The starting design is a 122-residue nanobody set against a bacterial sugar phosphate isomerase/epimerase, or possibly one domain of that protein. Its three binding loops meet a surface made of strands, helices and the loops between them. All structures and outcomes here come from a structure prediction model, and none is measured experimentally.

Target sequence: MPKRKQMLHILKTPTDDLQRTFMYALSLGYSCLQIPLFEMEGEAPDYDELIDLIFDFDEVICWW

Starting design: EVQLVESGGGLVQPGGSLRLSCAASGFIQSILRIGWFRQAPGQEREFVAWIRWLGSPAYYSDSAKGRFTISRDNAKNTVYLQMNSLKPEDTGVYFCAKTSLLSYRSYDYDSWGQGTQVTVSS

Here is the predicted structure of the unmutated complex.
């Protein structure tokens, strides 16, 4: 089975329907992960893990 | 959203093995990590292991290290917990859960399965 490329979506704000449509289109052919930073509720994220994700994925898109 | 279904629990003798499965469906792009937790009667829910849904790392509690192995098959959207050398203290309900949060806290999981019973006794 061919390896799928991996796409990381970093979400600074909640998504609307148009943004979800764009995300879907951009994600075709990828294994995707969405990280909702807006759900951290003031807690600082684990930046070591975030950096590991960014370098481990083939494409990274940040949405704000 | 994400639905998680555990299976593979049962009754086993000390020293035996079981493999638990956690099948994920729905919006799997929201899964950063899948974790296994267990809860014995009268005890708080205890972290066992987690695995990143995409990528490499897996981590184990001290009680799981060396005996349990967490793995995944992304073609089947399933995470496994292979439990070897089982002891009576491993008895409890095992839950899988997912998180999308980049949190240091192991209990920031937002979707949980219903659990599968594991009983280790003579």
């Amino acid at each position: 089975m061919p390896k799928r490329k991996q796409m990381l979506h970093i979400l600074k704000t909640p998504t609307d329907d148009l943004q979800r449509t764009f995300m879907y289109a951009l994600s075709l052919g990828y294994s995707c992960l969405q990280i909702p930073l807006f759900e951290m509720e003031g807690e600082a994220p684990d930046y070591d893990e975030l950096i590991d994700l960014i370098f481990d994925f083939d494409e990274v898109i940040c949405w704000w | 959203e994400v639905q998680l279904v555990e299976s593979g629990g049962g009754l086993v003798q000390p020293g035996g093995s079981l493999r638990l499965s956690c099948a994920a469906s729905g919006f799997i792009q929201s899964i950063l990590r899948i974790g296994w937790f267990r809860q014995a009667p009268g005890q708080e829910r205890e972290f066992v292991a987690w695995i990143r849904w995409l990528g490499s790392p897996a981590y184990y509690s001290d009680s799981a290290k060396g005996r349990f192995t967490i793995s995944r098959d992304n073609a089947k959207n399933t995470v496994y917990l292979q439990m070897n050398s089982l002891k009576p203290e491993d008895t409890g309900v095992y839950f899988c859960a997912k998180t999308s949060l980049l949190s240091y806290r192991s209990y920031d999981y937002d979707s949980w399965g219903q659990g599968t019973q594991v009983t280790v006794s003579s």

Numbering is sequential along each chain and follows no antibody scheme. In the binder's CDR1, Phe27 and Gln29 lie along the target strand carrying Cys32 and Gln34, while Leu32 rests on a hydrophobic patch. Binder Arg33 and Arg52 both form salt bridges with target Glu49, and Leu54 in CDR2 sits against target Ser31, Cys32 and Phe57. CDR3 covers parts of the target from Ile35 to Leu50, where hydrophobic and acidic side chains mix. Each design is made from the incumbent, the best design so far, and compared with it.

The first design changes binder alanine 58 to threonine, and the predicted effect is neutral. Neither side chain keeps up a contact with the target from this CDR2 position. Binder Leu32 loses its packing against target Leu33 at no evident cost, and the starting design remains the incumbent.

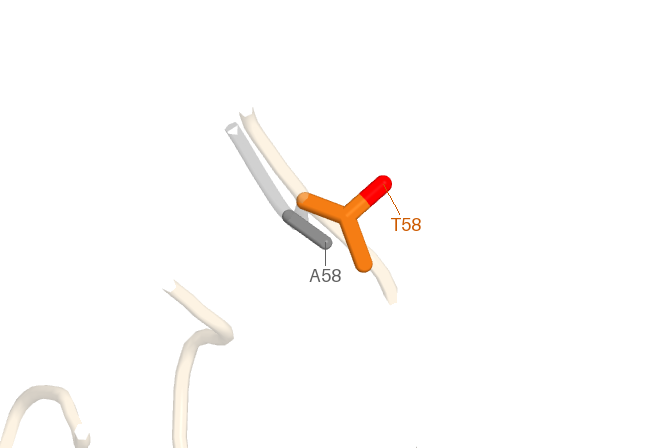
Alanine 58 to threonine, with the old side chain gray and the new one orange; target residues, blue in these close-ups, are too distant to appear here. The close-ups each come from a single predicted structure, whose polar contacts are dashed; the text goes by what most predictions agree on, which may be fewer bonds.

Arginine 33 to glycine together with arginine 52 to asparagine is far inferior by the score. Both binder arginines pair with target Glu49 in the incumbent, and Arg52 also leans on target Leu53. The model cannot place the variant with confidence. Lost charge pairing is a plausible cause, though the damage cannot be divided between the substitutions.

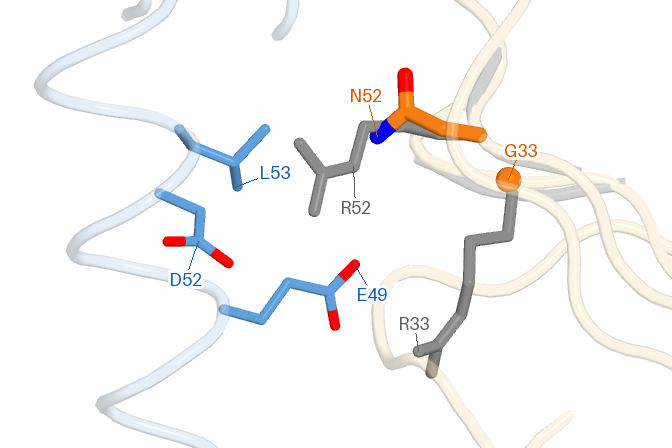
Arginine 33 to glycine and arginine 52 to asparagine, overlaid on the earlier pose beside target Glu49, Asp52 and Leu53.

Arginine 52 to tyrosine, on its own, is computed to be highly unfavorable. Again no reliable pose emerges, even with binder Arg33 present. Tyrosine offers bulk but no positive charge for target Glu49, which suggests that packing surface alone cannot replace this arginine.

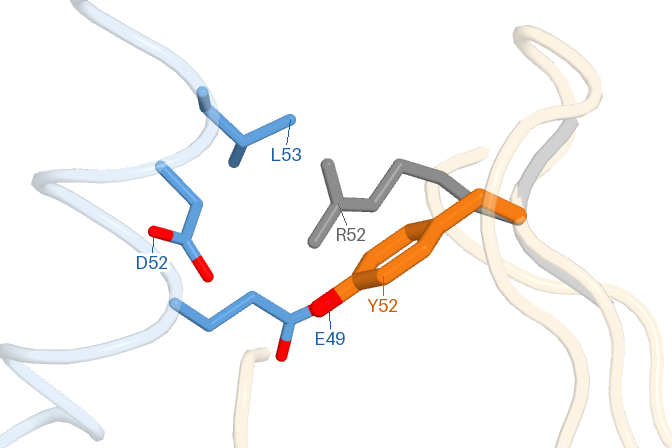
Arginine 52 to tyrosine, overlaid on the earlier pose with target Glu49, Asp52 and Leu53.

Changing leucine 54 to phenylalanine is expected to enhance affinity. The ring keeps the leucine's contacts with target Ser31, Cys32 and Phe57 and also reaches Gln6 and Leu33. A broad, flat side chain seems to cover this patch more fully than a branched one. Nearby, binder Arg52 gains a salt bridge to target Asp52. This design becomes the incumbent.

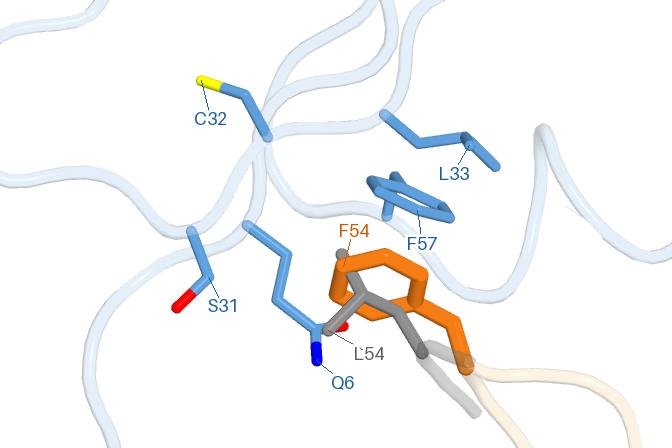
Leucine 54 to phenylalanine among target Gln6, Ser31, Cys32, Leu33 and Phe57.

For isoleucine 34 to leucine with serine 103 to isoleucine, the predicted effect is negative. Binder position 34 has no lasting target contact in either form. In CDR3, Ser103 gives up a hydrogen bond to target Glu43 in exchange for isoleucine packing on Met40 and Glu43, and binder Leu101 loses touch with target Met40. Putting a hydrocarbon beside a carboxylate may be a poor trade, but an effect of position 34 within the nanobody cannot be excluded. Neither substitution is kept.

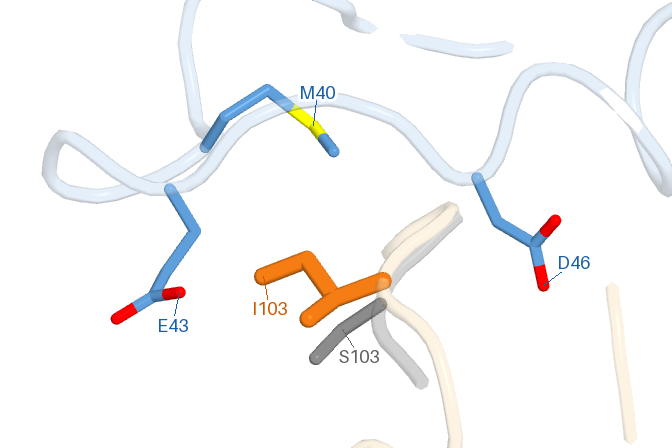
Serine 103 to isoleucine beside target Met40, Glu43 and Asp46.

Leucine 102 to proline gives a design that is superior by the score. This CDR3 residue retains its packing on target Ile35 and its backbone hydrogen bond with Asp46, while its other contacts move from Glu49 and Leu50 to Leu37 and Met40. Binder Leu101 gains contact with target Pro36. Proline restricts the backbone and may hold the loop in a shape that suits this surface. The gain comes although binder Leu32 leaves target Ile35 and binder Asp110 approaches the similarly charged target Glu39. Pro102 joins Phe54 in the incumbent.

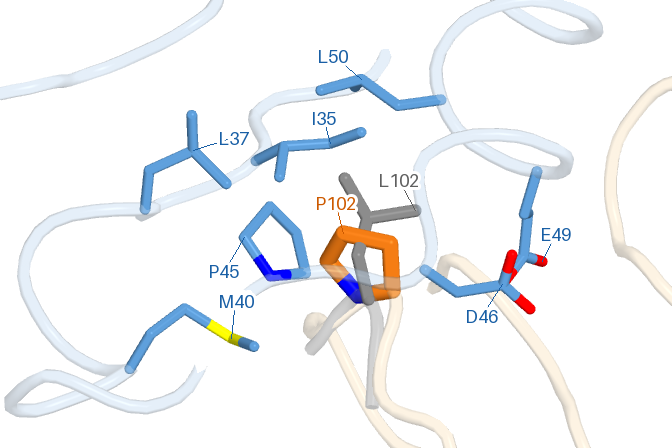
Leucine 102 to proline, with target Ile35, Leu37, Met40, Asp46, Glu49 and Leu50.

Arginine 52 to leucine is expected to reduce affinity sharply. The arginine bridges to target Glu49 and Asp52 and lies against Leu53, whereas leucine only grazes Glu49. CDR1 changes too: binder Gln29 loses a hydrogen bond to target Gln34, and binder Leu32 trades target Leu33 for Ile35. As with tyrosine, the likely lesson is that this acidic helix calls for a long, positive side chain. Arg52 stays.

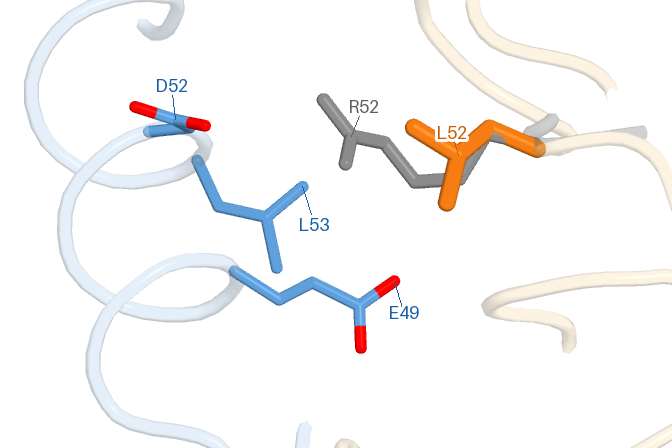
Arginine 52 to leucine opposite target Glu49, Asp52 and Leu53.

With tyrosine 104 changed to leucine, the score is essentially level. The leucine still rests on target Asp46 but lacks the tyrosine's contact with Pro45, and binder Asp110 is no longer close to target Glu39. The ring appears dispensable at this CDR3 position, but the incumbent keeps it.

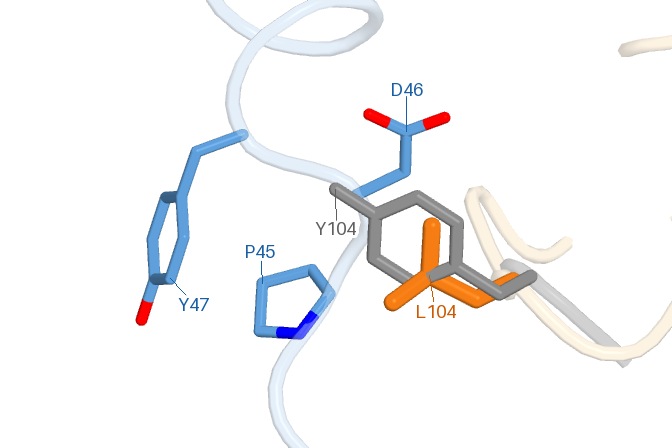
Tyrosine 104 to leucine near target Pro45, Asp46 and Tyr47.

The next design combines phenylalanine 54 to leucine with proline 102 to asparagine, and the predicted effect is strongly negative. It removes both the ring beside target Leu33 and Phe57 and the proline against target Ile35, Leu37 and Met40. The resulting pose is too uncertain for new contacts to be read. Leucine has already ranked below phenylalanine at 54, but the asparagine's share of the loss is unknown.

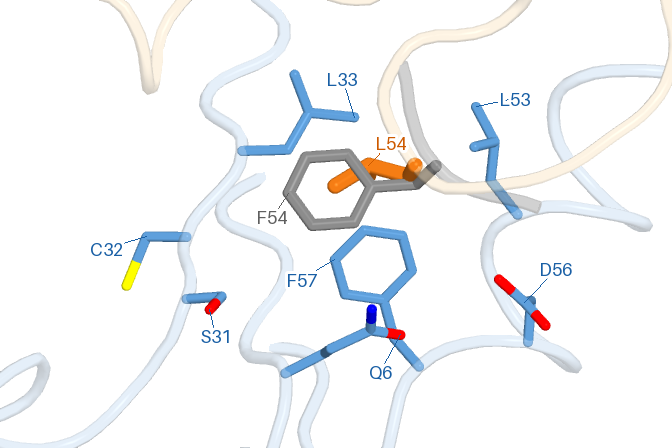
Phenylalanine 54 to leucine, overlaid on the earlier pose near target Gln6, Ser31, Cys32, Leu33 and Phe57.

Phenylalanine 54 to methionine with leucine 101 to methionine is much inferior by the score. Binder Met54 touches target Gln6, Ser31 and Phe57 but misses Cys32 and Leu33. Binder Met101 keeps the leucine's partners, target Pro36, Glu39 and Met40. Among other shifts, binder Ser103 loses its hydrogen bond to target Glu43. Thinner coverage of the strand may explain the drop, although neither methionine is tested alone. The incumbent stands.

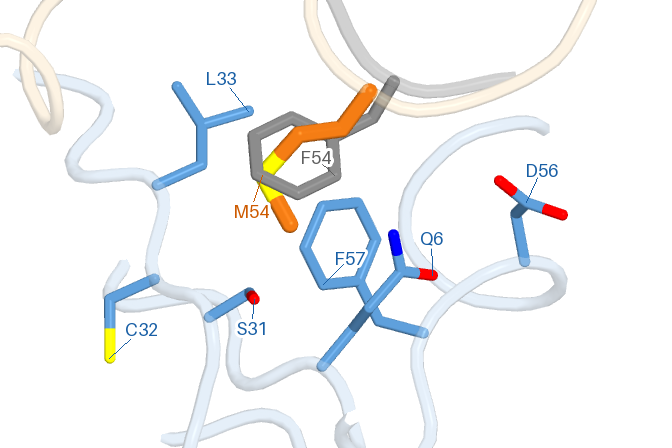
Phenylalanine 54 to methionine, with target Gln6, Ser31, Cys32, Leu33, Asp56 and Phe57.

Phenylalanine 54 to histidine is expected to leave affinity about where it is. Histidine holds on to target Leu33 and Phe57 while letting go of Gln6, Ser31 and Cys32. Both rings reach Leu33, which leucine and methionine do not, so a flat ring spanning Leu33 and Phe57 may matter more than the breadth of contact. Phe54 is retained.

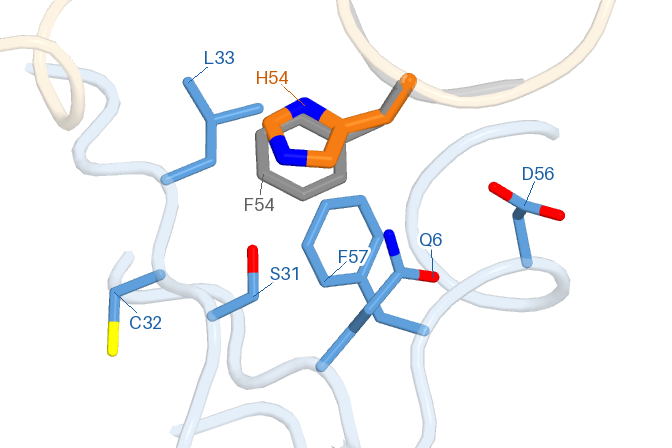
Phenylalanine 54 to histidine, surrounded by target Gln6, Ser31, Cys32, Leu33, Asp56 and Phe57.

Glycine 55 to histidine, paired with aspartate 108 to tyrosine, is computed to be favorable. In CDR2, glycine hardly reaches target Asp56, while histidine packs against Asp56 and Phe57 and hydrogen bonds to Gln6 and the Asp56 backbone. In CDR3, aspartate holds a negative charge near target Glu43, while tyrosine hydrogen bonds to that glutamate and lies against it and Met40. Binder Tyr107 also gains a hydrogen bond to Glu43 as binder Ser103 loses its own. Added contact and relief of repulsion could each contribute, and both substitutions pass into the incumbent.

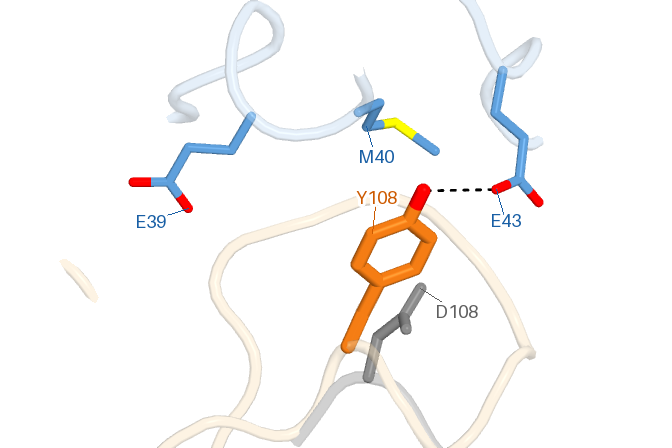
Aspartate 108 to tyrosine beside target Glu39, Met40 and Glu43.

When proline 102 goes to tyrosine and tyrosine 107 to arginine, a large reduction in affinity is expected. In the incumbent, Pro102 fits against target Ile35, Leu37 and Glu49 and shares a backbone hydrogen bond with Asp46, while Tyr107 bonds to target Glu43. The variant has no dependable placement. A bulky ring may not fit at 102, but the arginine could also be responsible, and both are dropped.

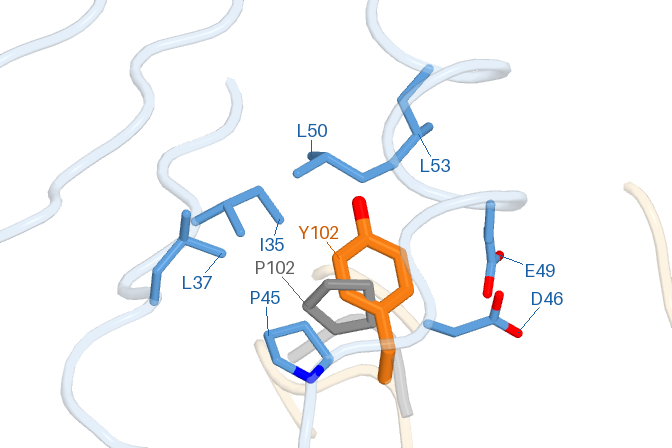
Proline 102 to tyrosine, with target Ile35, Leu37, Asp46, Glu49 and their neighbors.

Glutamine 29 to leucine has a strongly negative predicted effect. The CDR1 glutamine lies on target Cys32 and holds Gln34 through both backbone and side-chain hydrogen bonds. Leucine merely brushes Cys32, and the nanobody shifts on the target. Binder Phe27, Phe54 and Tyr107 lose contacts with target Gln34, Gln6 and Glu43, respectively. Losses in every binding loop suggest that the glutamine's bonds to the strand help align the whole interface, and it stays.

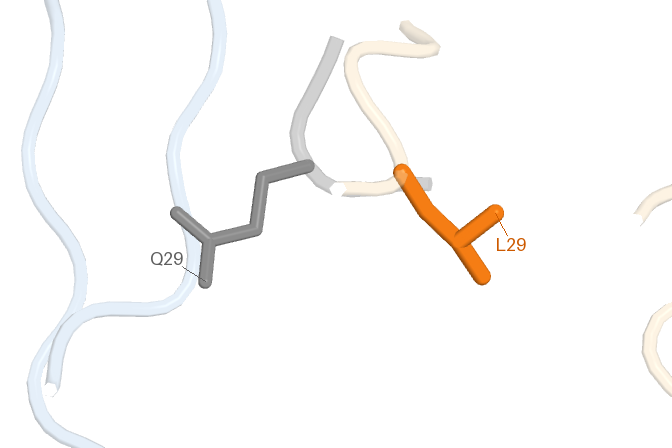
Glutamine 29 to leucine, with the earlier binder overlaid on the new pose and no target residue near enough to draw.

Histidine 55 to asparagine is comparable to the incumbent by the score. Asparagine hydrogen bonds to target Asp56 but lacks the histidine's packing and its bond to target Gln6. A smaller polar group may suffice here, or the position may contribute little. His55 is kept.

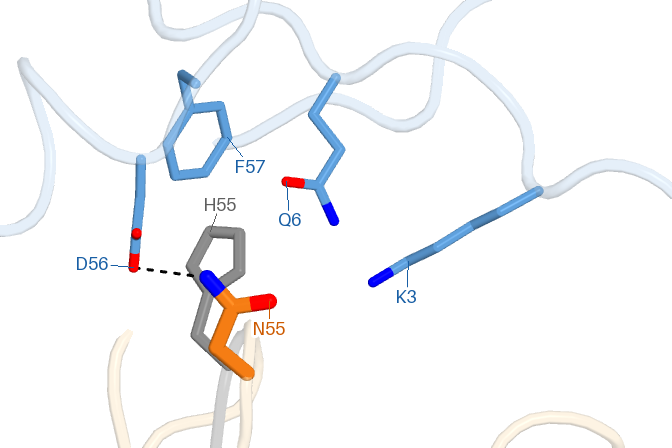
Histidine 55 to asparagine near target Lys3, Gln6, Asp56 and Phe57.

Serine 30 to tyrosine is computed to be neutral. The CDR1 serine only skims target Leu33 and Gln34, and tyrosine settles against Gln34. Binder Phe27 and Gln29 already engage that residue, so further packing perhaps adds little. The incumbent is unchanged.

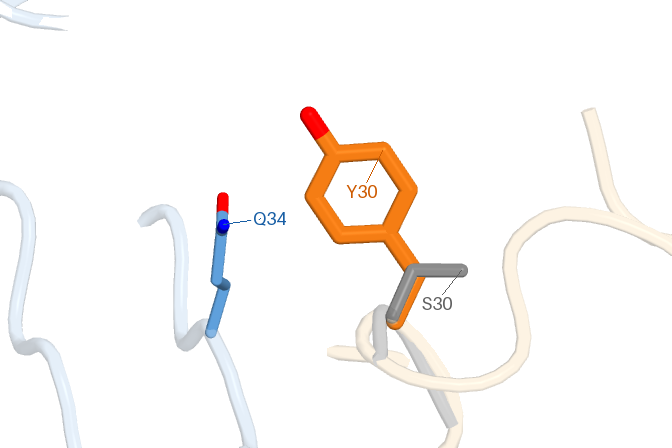
Serine 30 to tyrosine next to target Gln34.

Changing serine 103 to arginine is expected to reduce affinity. The serine makes only glancing contacts in this incumbent, whereas arginine packs on target Met40 and Glu43 and forms a salt bridge with the latter. However, binder Arg105 and Tyr107 lose their bonds to Glu43, and binder Tyr108 comes away from Met40. The larger side chain appears to displace neighbors that already serve this site, as the isoleucine at 103 may also do. Ser103 remains.

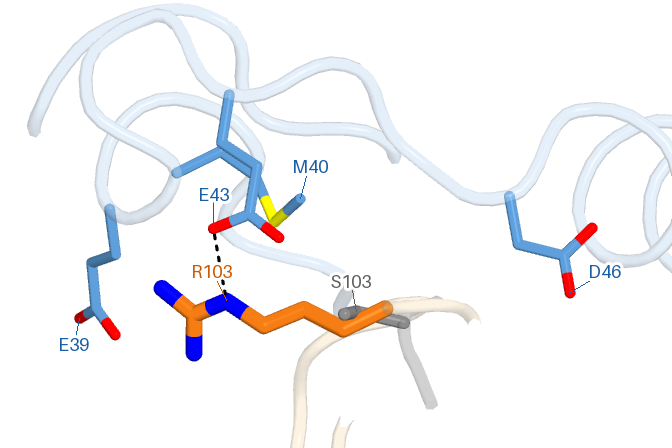
Serine 103 to arginine, with target Glu39, Met40, Glu43 and Asp46.

The best design of the series carries leucine 54 to phenylalanine, glycine 55 to histidine, leucine 102 to proline and aspartate 108 to tyrosine. It is far superior to the start by the score, and its interface is predicted with confidence.

Final design: EVQLVESGGGLVQPGGSLRLSCAASGFIQSILRIGWFRQAPGQEREFVAWIRWFHSPAYYSDSAKGRFTISRDNAKNTVYLQMNSLKPEDTGVYFCAKTSLPSYRSYYYDSWGQGTQVTVSS

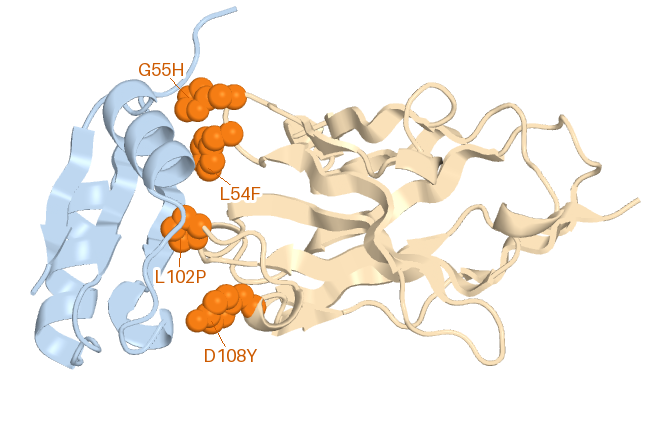
The whole final complex, with the target pale blue, the binder pale orange and the side chains that differ from the start as orange spheres.

Against this target, the predictions favor a binder with polar anchors and closely fitted packing. Binder position 29 is best left as glutamine, hydrogen bonded to the target strand at Gln34. Position 52 calls for arginine facing target Glu49, where binder Arg33 also pairs, though that residue is never tested alone. Position 54 prefers an aromatic ring, phenylalanine or histidine, against target Leu33 and Phe57, and position 102 prefers a compact proline against target Ile35 and Leu37. A polar residue at 55 near target Asp56 and a tyrosine at 108 beside target Met40 and Glu43 are favored as a pair. Binder positions 30, 58 and 104 tolerate the substitutions tried without gaining from them.

The predictions argue against removing the charge at 52, putting leucine at 29 or giving up the ring at 54. They also favor keeping 103 small, since a larger side chain there gains its contacts while neighboring residues lose theirs.